# Reading an antibody interface with UPF0235 protein C0608_04905

The starting design is an antibody Fv set against strands and loops of UPF0235 protein C0608_04905, from a Deltaproteobacteria bacterium.

Target: MPALPPWLTSSPDGLLLSIWAKPRASRTKLAGERDGALAVALAAPPVDGEANAELVKFFSKLLGTPKKNISVAKGATGRSKTLLISGVSEEEALKILTAY

Starting design: VH: EVQLLESGGGLVQPGGSLRLSCAASGFTFDNTEESWVRQAPGKGLEWVSAIYVDTGKIYYADSVKGRFTISRDNSKNTLYLQMNSLRAEDTAVYYCAKRDIKLPDSDFWGQGTLVTVSS VL: DIVMTQSPDSLAVSLGERATINCKSSQSLKYPNVPGNMLAWYQQKPGQPPKLLIYWADNRASGVPDRFSGSGSGTDFTLTISSLQAEDVAVYYCQQLYTAVRTFGQGTKVEIK

Backbone model:
């Protein structure tokens, strides 16, 4: 099996995705890696609730899993965030996120 | 408000069987881990079993594998623990616990039901 | 299974003083490249079910007073009660969240000195 990237880990509750959030973008997109995290440009102001909502919306659409399956498990305040994602296999998530 | 109520405890002889129930009222969680945790009198907590409702994955402590079966009835929002081949060391208060897996601080417990295994 | 060992087994602390409880796991509870450690702390008061205090080693659960804090990494973790109150008399348990087969420490009883 290929080694997992530093920003993706499996846990009993689902996938853990390490994020570095960059607010105030014109559109939300994946923006490479930063310090082992998946960098995400966010079309949202640097207000924690709005940034977190935009992240959930973006990954729900990208990974094809309902918003209720995604949460900000750590880092609700701040740029460094951990998402918990269920309803998507490790293999499928890796395929989608690396082909972006 | 979520409330969990265990039932089915009682006195049983070694080798016997009991089925515990945990009925939930209030909110239903779409994506839950539901578990049984027991506590022998004067002793610490012991995790027994869990089920992940969305995936159907089931896990057991080694001490109960092959003897206990966790299940649920989705239509009744009720969790069960079928306990067979009971032993004296299974004597404990049995708690059911539920949590929303998307919320790491989610924490709901019942008040427990006593199972006594004695000759 | 991951073995969780707490120390001390019991602790008597004067009101307003600091209480410190240690928990050691038989293997690391840190996922690679995830900033959190997969450990929880629970409080159980006499006659009550357990209540979650700390998740992922250092995050207070909703409604938990600021005097409770968790720290540590890898295999060594600490629960601190910075100024013990009368209502903090309880047994405290650590629990590993690393595997789906959860395990608790044996518990630490905290009493007023």
């Amino acid at each position: 099996m290929p080694a997992l990237p530093p920003w993706l880990t499996s846990s009993p509750d689902g996938l853990l995705l390490s994020i570095w959030a960059k607010p105030r973008a014109s559109r939300t997109k994946l923006a490479g890696e930063r310090d082992g995290a998946l960098a995400v440009a966010l079309a949202a102001p640097p207000v924690d609730g709005e940034a977190n909502a935009e992240l959930v919306k973006f990954f729900s659409k990208l990974l094809g899993t309902p918003k209720k399956n995604i949460s900000v498990a750590k880092g609700a305040t701040g740029r460094s965030k951990t998402l918990l994602i269920s309803g998507v296999s490790e293999e499928e998530a890796l395929k989608i996120l690396t082909a972006y | 408000e979520v409330q969990l109520l265990e039932s089915g405890g009682g006195l049983v002889q070694p080798g016997g069987s009991l089925r515990l129930s945990c009925a939930a009222s209030g909110f239903t969680f779409d994506n839950t881990e539901e578990s049984w945790v027991r506590q022998a009198p004067g002793k610490g907590l012991e995790w027994v079993s869990a089920i992940y409702v969305d995936t159907g994955k089931i896990y057991y402590a080694d001490s109960v594998k092959g003897r206990f079966t966790i299940s649920r009835d989705n239509s009744k929002n009720t969790l069960y623990l079928q306990m067979n081949s009971l032993r004296a060391e299974d004597t404990a208060v049995y708690y059911c616990a539920k949590r929303d897996i998307k919320l790491p601080d989610s924490d709901f417990w019942g008040q427990g039901t006593l199972v006594t295994v004695s000759s | 299974d991951i073995v969780m060992t707490q120390s001390p087994d019991s602790l008597a602390v004067s009101l307003g003083e600091r209480a410190t409880i240690n928990c050691k796991s038989s293997q690391s509870l840190k996922y690679p490249n995830v900033p959190g450690n997969m450990l929880a702390w629970y409080q159980q008061k006499p006659g009550q079910p357990p209540k979650l205090l700390i998740y992922w080693a250092d995050n207070r659960a909703s409604g938990v007073p600021d005097r409770f804090s968790g720290s540590g990494s890898g295999t060594d973790f600490t629960l601190t009660i910075s100024s013990l109150q009368a209502e903090d008399v309880a047994v405290y348990y650590c629990q590993q969240l690393y595997t789906a087969v959860r395990t608790f420490g044996q518990g630490t009883k905290v009493e007023i000195k």

All structures and binding changes here are computed, not measured. Binder residues carry H: or L: for the heavy or light chain, target residues have no prefix, and numbering is sequential along each chain.

H:Y52, H:R99 and L:R102 gather around the target's D13, with L:A100 against neighbouring P12. H:K102 reaches K68 and S71. L:Y31 lies across T9, S11 and L16, while L:W56 and L:D58 meet K74. Each step is compared with the working design, the best so far.

## Along CDR-H3

What happens when H:D100V trades an acid for a branched hydrophobic side chain?

Prediction: The substitution is computed to be neutral and is not kept. Neither residue makes lasting contact with the target from this CDR-H3 position.

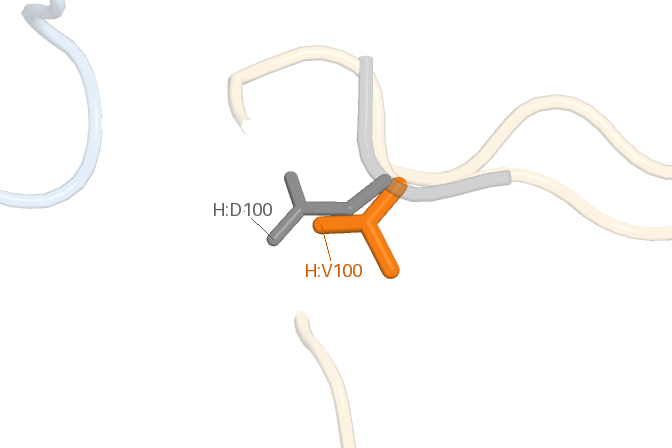
H:D100V, with the old side chain gray and the new one orange; target residues, blue in close-ups, are too distant to appear. Each close-up shows one of several predicted models, with close polar atoms joined by dashes; only those that persist from model to model count as bonds in the text.

Does adding a charge to the same loop with H:L103E matter?

Prediction: It ranks about the same, so leucine stays. Like the leucine, the glutamate finds no steady partner on the target.

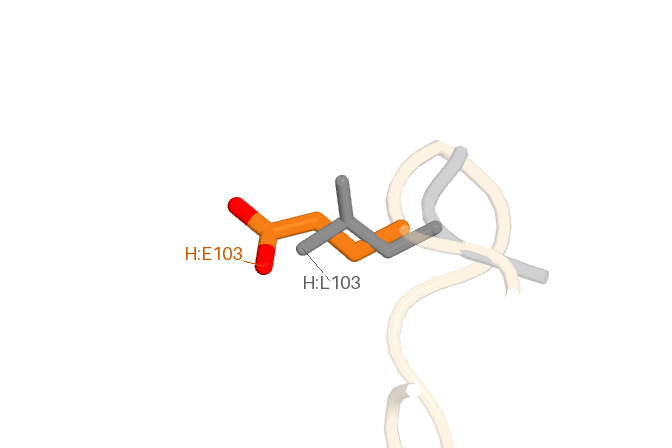
H:L103E, with no target residue near enough to draw.

## Tyrosines facing T9 to L16

Can a short acid replace a CDR-L1 ring, as in L:Y31D?

Prediction: This is expected to diminish binding greatly and is discarded. The tyrosine covers T9, S11 and L16, whereas the variant cannot be placed reliably. Aspartate probably covers too little of this partly nonpolar patch.

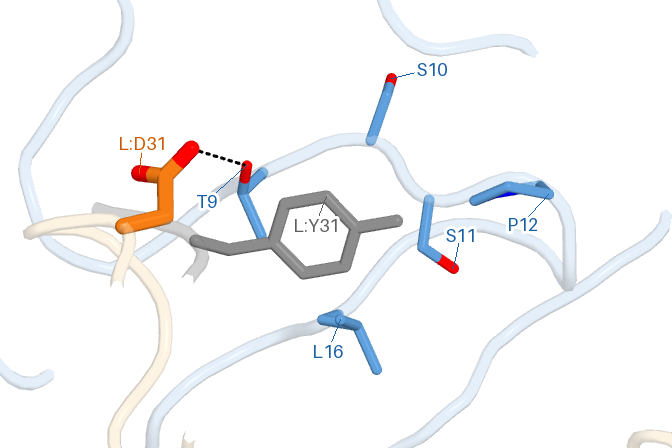
L:Y31D beside target T9, S11 and L16.

What does H:Y52F do by removing just a hydroxyl from CDR-H2?

Prediction: It ranks far worse, and tyrosine remains. H:Y52 rests on P12 and D13 and hydrogen-bonds to D13. Phenylalanine cannot make that side-chain bond, a plausible cause, although its own placement is uncertain.

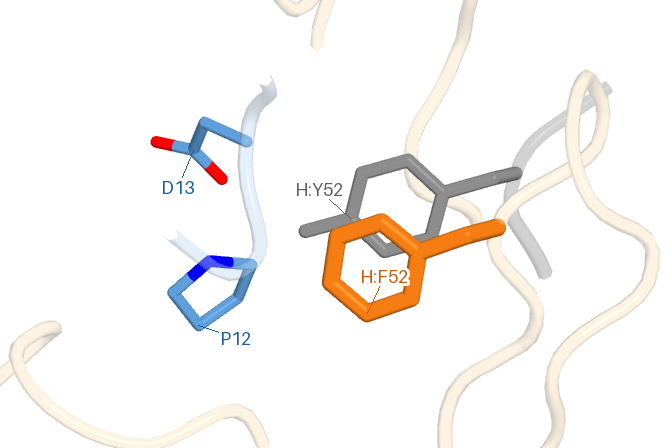
H:Y52F beside target P12 and D13.

## CDR-H3 beside S71

How does H:K102L fare, exchanging a positive side chain for a nonpolar one?

Prediction: It is predicted to boost binding and enters the working design. The backbone hydrogen bond to S71 persists, while the side chain moves from K68 to lie against N69 and L84. Removing a positive charge beside K68 and covering L84 may outweigh the loss of the contacts that L:P32 and L:V34 make with T9.

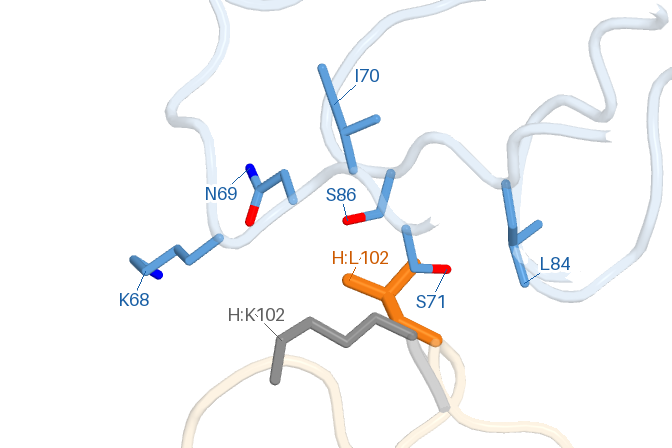
H:K102L among target K68, N69, S71 and L84.

And a larger hydrophobic group there, H:L102W?

Prediction: The change is computed to be strongly unfavorable, so leucine is retained. Its fit against N69 and L84 gives way to a complex with no dependable arrangement. The rigid double ring may be too bulky for the site.

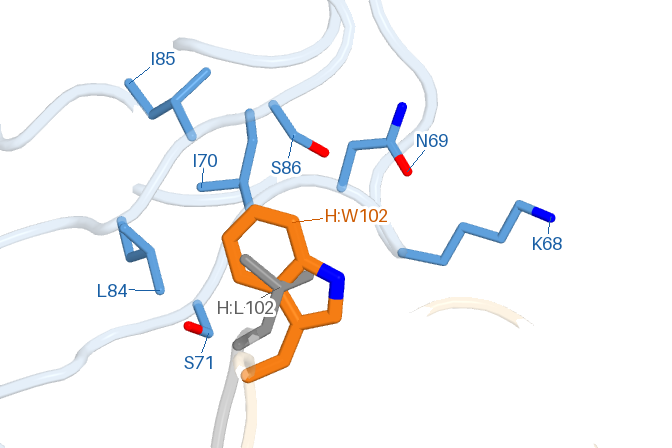
H:L102W among target N69, S71, L84 and S86.

## CDR-L1 and its surroundings

Would a small, uncharged polar residue serve in L:Y31S?

Prediction: It ranks worse and is dropped. Serine only grazes T9 and L16, which tyrosine covers along with S11. The loop gains contacts with W7 and L8, but L:N33 loses its bond to S18, and both L:P35 and L:D58 let go of K74. Together with the aspartate result, this suggests that the ring helps seat the loop.

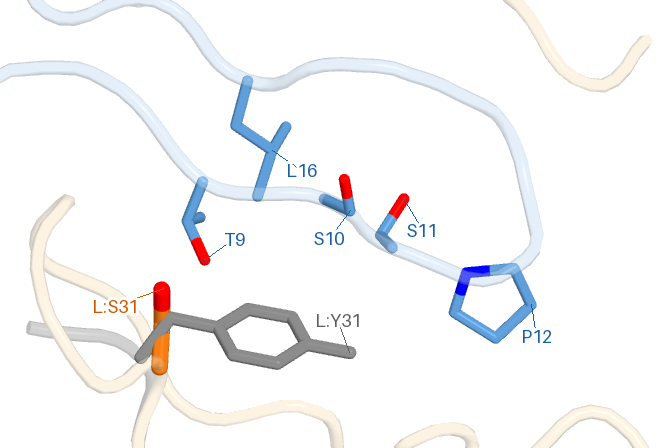
L:Y31S beside target T9, S11 and L16.

What follows from shortening a side chain further along the loop with L:M38A?

Prediction: The substitution is predicted to be deleterious, and methionine stays. Neither residue steadily touches the target, and H:L102 even gains contact with S71. The contacts do not explain the result; perhaps methionine supports the loop from within.

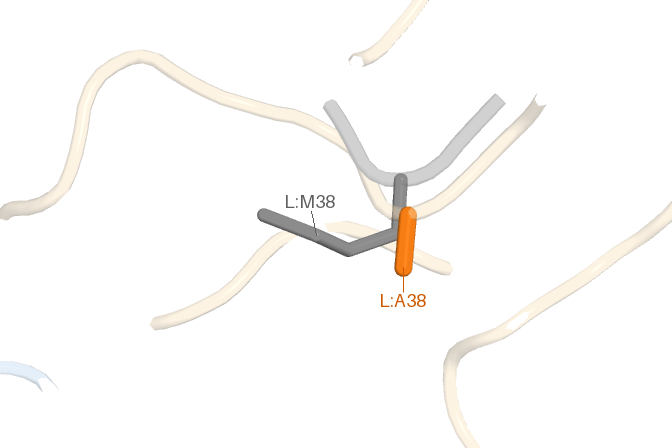
L:M38A, with no target residue within drawing range.

## Around P12 and across to L84

What does a large ring in CDR-L3, L:A100Y, bring?

Prediction: The design ranks far worse, so alanine remains. Both residues lie against P12, but in the variant H:Y52 loses its packing with P12 and D13, while H:D30 picks up K68. The new ring may be crowding the heavy-chain tyrosine out of place.

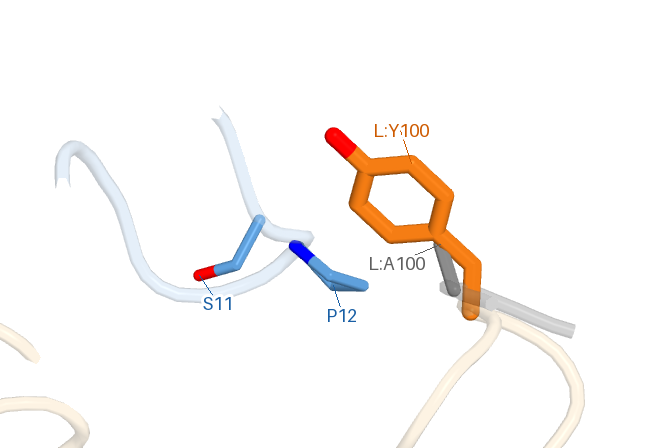
L:A100Y beside target S11 and P12.

Can another aromatic hydrogen-bond donor stand in, as in H:Y52W?

Prediction: It is computed to be unfavorable and is not adopted. Tryptophan keeps the P12 contact and the D13 hydrogen bond, and adds a bond to the P12 backbone. However, it no longer rests against D13, and the acidic H:E33 comes close to that acid. Shape seems to matter as well as hydrogen bonding.

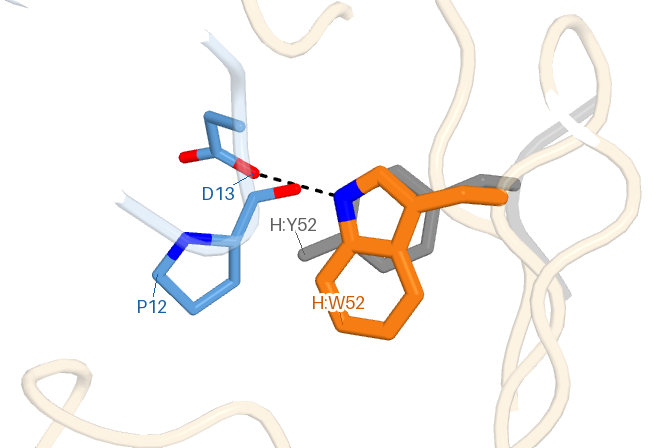
H:Y52W next to target P12 and D13.

Back in CDR-H3, does the flexibility of H:L102M change things?

Prediction: The step is predicted to be neutral, leaving leucine in place. Methionine adds I70 and S71 to the N69 and L84 contacts. Elsewhere H:D30 meets K68 and H:E33 nears the like-charged D13, so gains and costs may cancel.

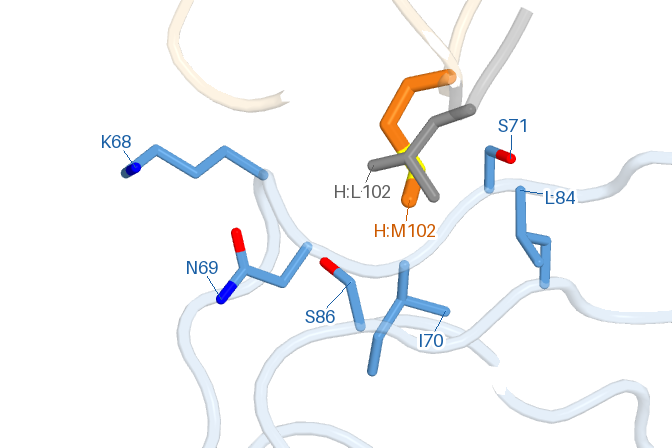
H:L102M among target N69, I70, S71 and L84.

How about an acid in CDR-L3, L:A100D?

Prediction: This is expected to diminish binding and is set aside. Alanine sits against P12, whereas aspartate hardly brushes it. A carboxylate is probably a poor partner for the nonpolar proline ring.

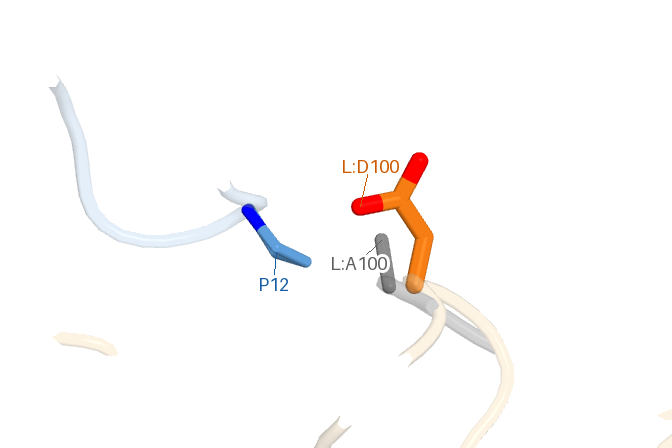
L:A100D beside target P12.

## The stretch from K68 to K74

What if L:N59D turns a CDR-L2 amide into an acid?

Prediction: It is computed to be favorable and joins H:L102 in the working design. Asparagine only skims K74, but the similarly sized aspartate forms a salt bridge with it, alongside that of L:D58. Charge pairing is the likely reason, though H:D30 also gains contact with K68.

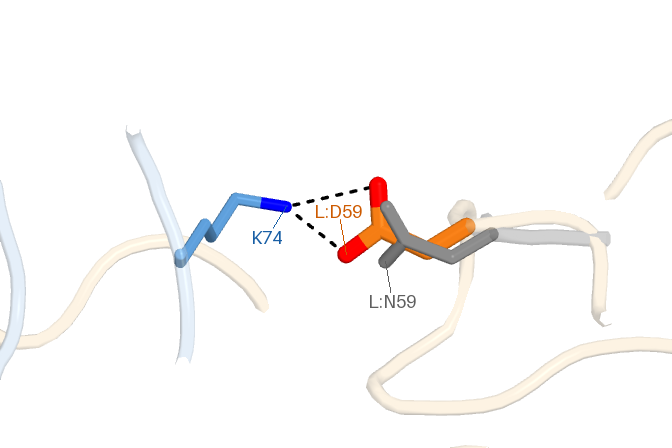
L:N59D beside target K74.

How does a compact polar ring do in CDR-H3, with H:L102H?

Prediction: It is predicted to be beneficial, and histidine is carried forward. Like leucine it touches N69 and L84, but it also lies against I70 and S71 and hydrogen-bonds to S71, S86 and the N69 backbone. H:N31 gains a bond to the K68 backbone, and H:I101 reaches L84. Against this, H:E33 approaches D13, H:D30 leaves K68 and L:W56 leaves T82. Since methionine covers the same residues without benefit, the hydrogen bonds probably make the difference.

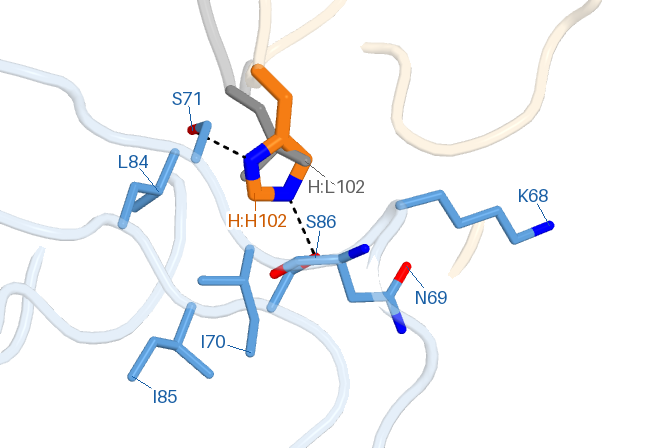
H:L102H among target N69, I70, S71, L84 and S86.

## Neighbouring positions in CDR-H3 and CDR-L1

With histidine next door, what does H:L103E do now?

Prediction: It again ranks about level, and leucine stays. Neither side chain engages the target consistently, although H:D30 regains contact with K68.

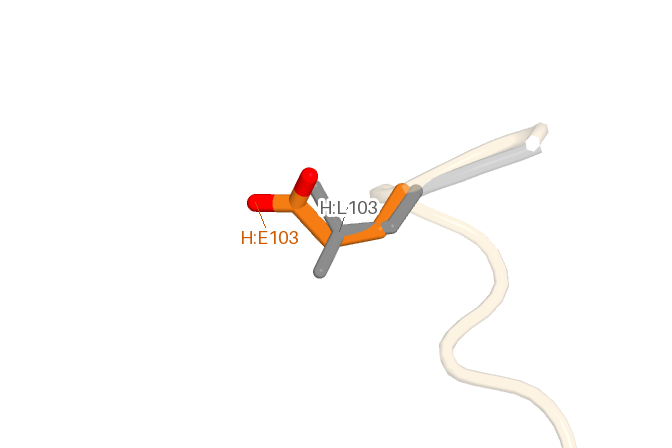
H:L103E, with the target too far away to be drawn.

Does a smaller polar residue in CDR-L1, L:N37S, shift the balance?

Prediction: It is computed to be neutral and is not kept. Neither asparagine nor serine holds a target contact, and L:V34 loses touch with T9 at no evident cost.

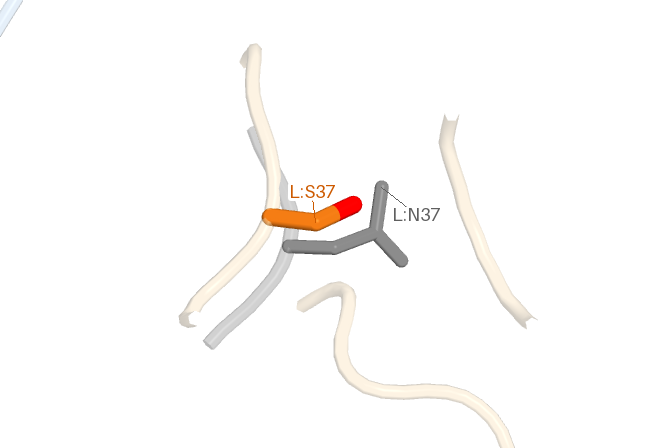
L:N37S, with no target residue close enough to show.

## The interface as a whole

The best design carries H:K102H + L:N59D. It ranks far better than the start, and its interface is predicted with confidence.

Final design: VH: EVQLLESGGGLVQPGGSLRLSCAASGFTFDNTEESWVRQAPGKGLEWVSAIYVDTGKIYYADSVKGRFTISRDNSKNTLYLQMNSLRAEDTAVYYCAKRDIHLPDSDFWGQGTLVTVSS VL: DIVMTQSPDSLAVSLGERATINCKSSQSLKYPNVPGNMLAWYQQKPGQPPKLLIYWADDRASGVPDRFSGSGSGTDFTLTISSLQAEDVAVYYCQQLYTAVRTFGQGTKVEIK

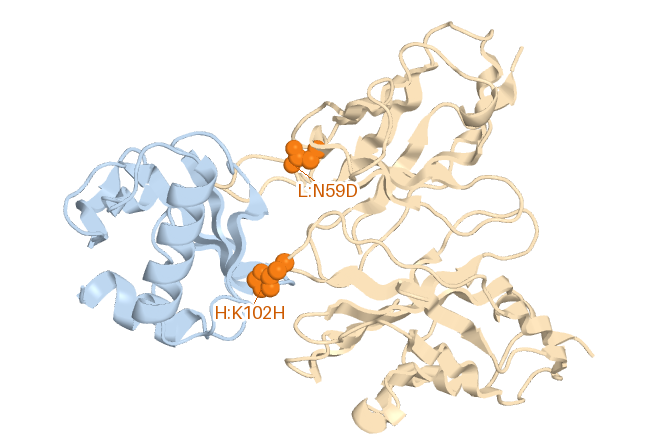
The final complex, with the target pale blue, the binder pale orange and side chains that differ from the start as orange spheres.

The predictions favor a compact ring that both packs and hydrogen-bonds at H:102, among N69, S71, L84 and S86. Histidine leads there, followed by leucine or methionine. They also favor an acid at L:59, joining L:D58 at K74.

Across T9 to L16, they favor tyrosines at L:31 and H:52 and a small nonpolar residue at L:100. H:R99 and L:R102 keep their salt bridges to D13, though no step tests them. The changes to avoid, on these predictions, are shrinking L:Y31, removing the hydroxyl or enlarging the ring of H:Y52, adding bulk or negative charge at L:100, placing tryptophan at H:102, and trimming L:M38, which appears to matter without steadily touching the target.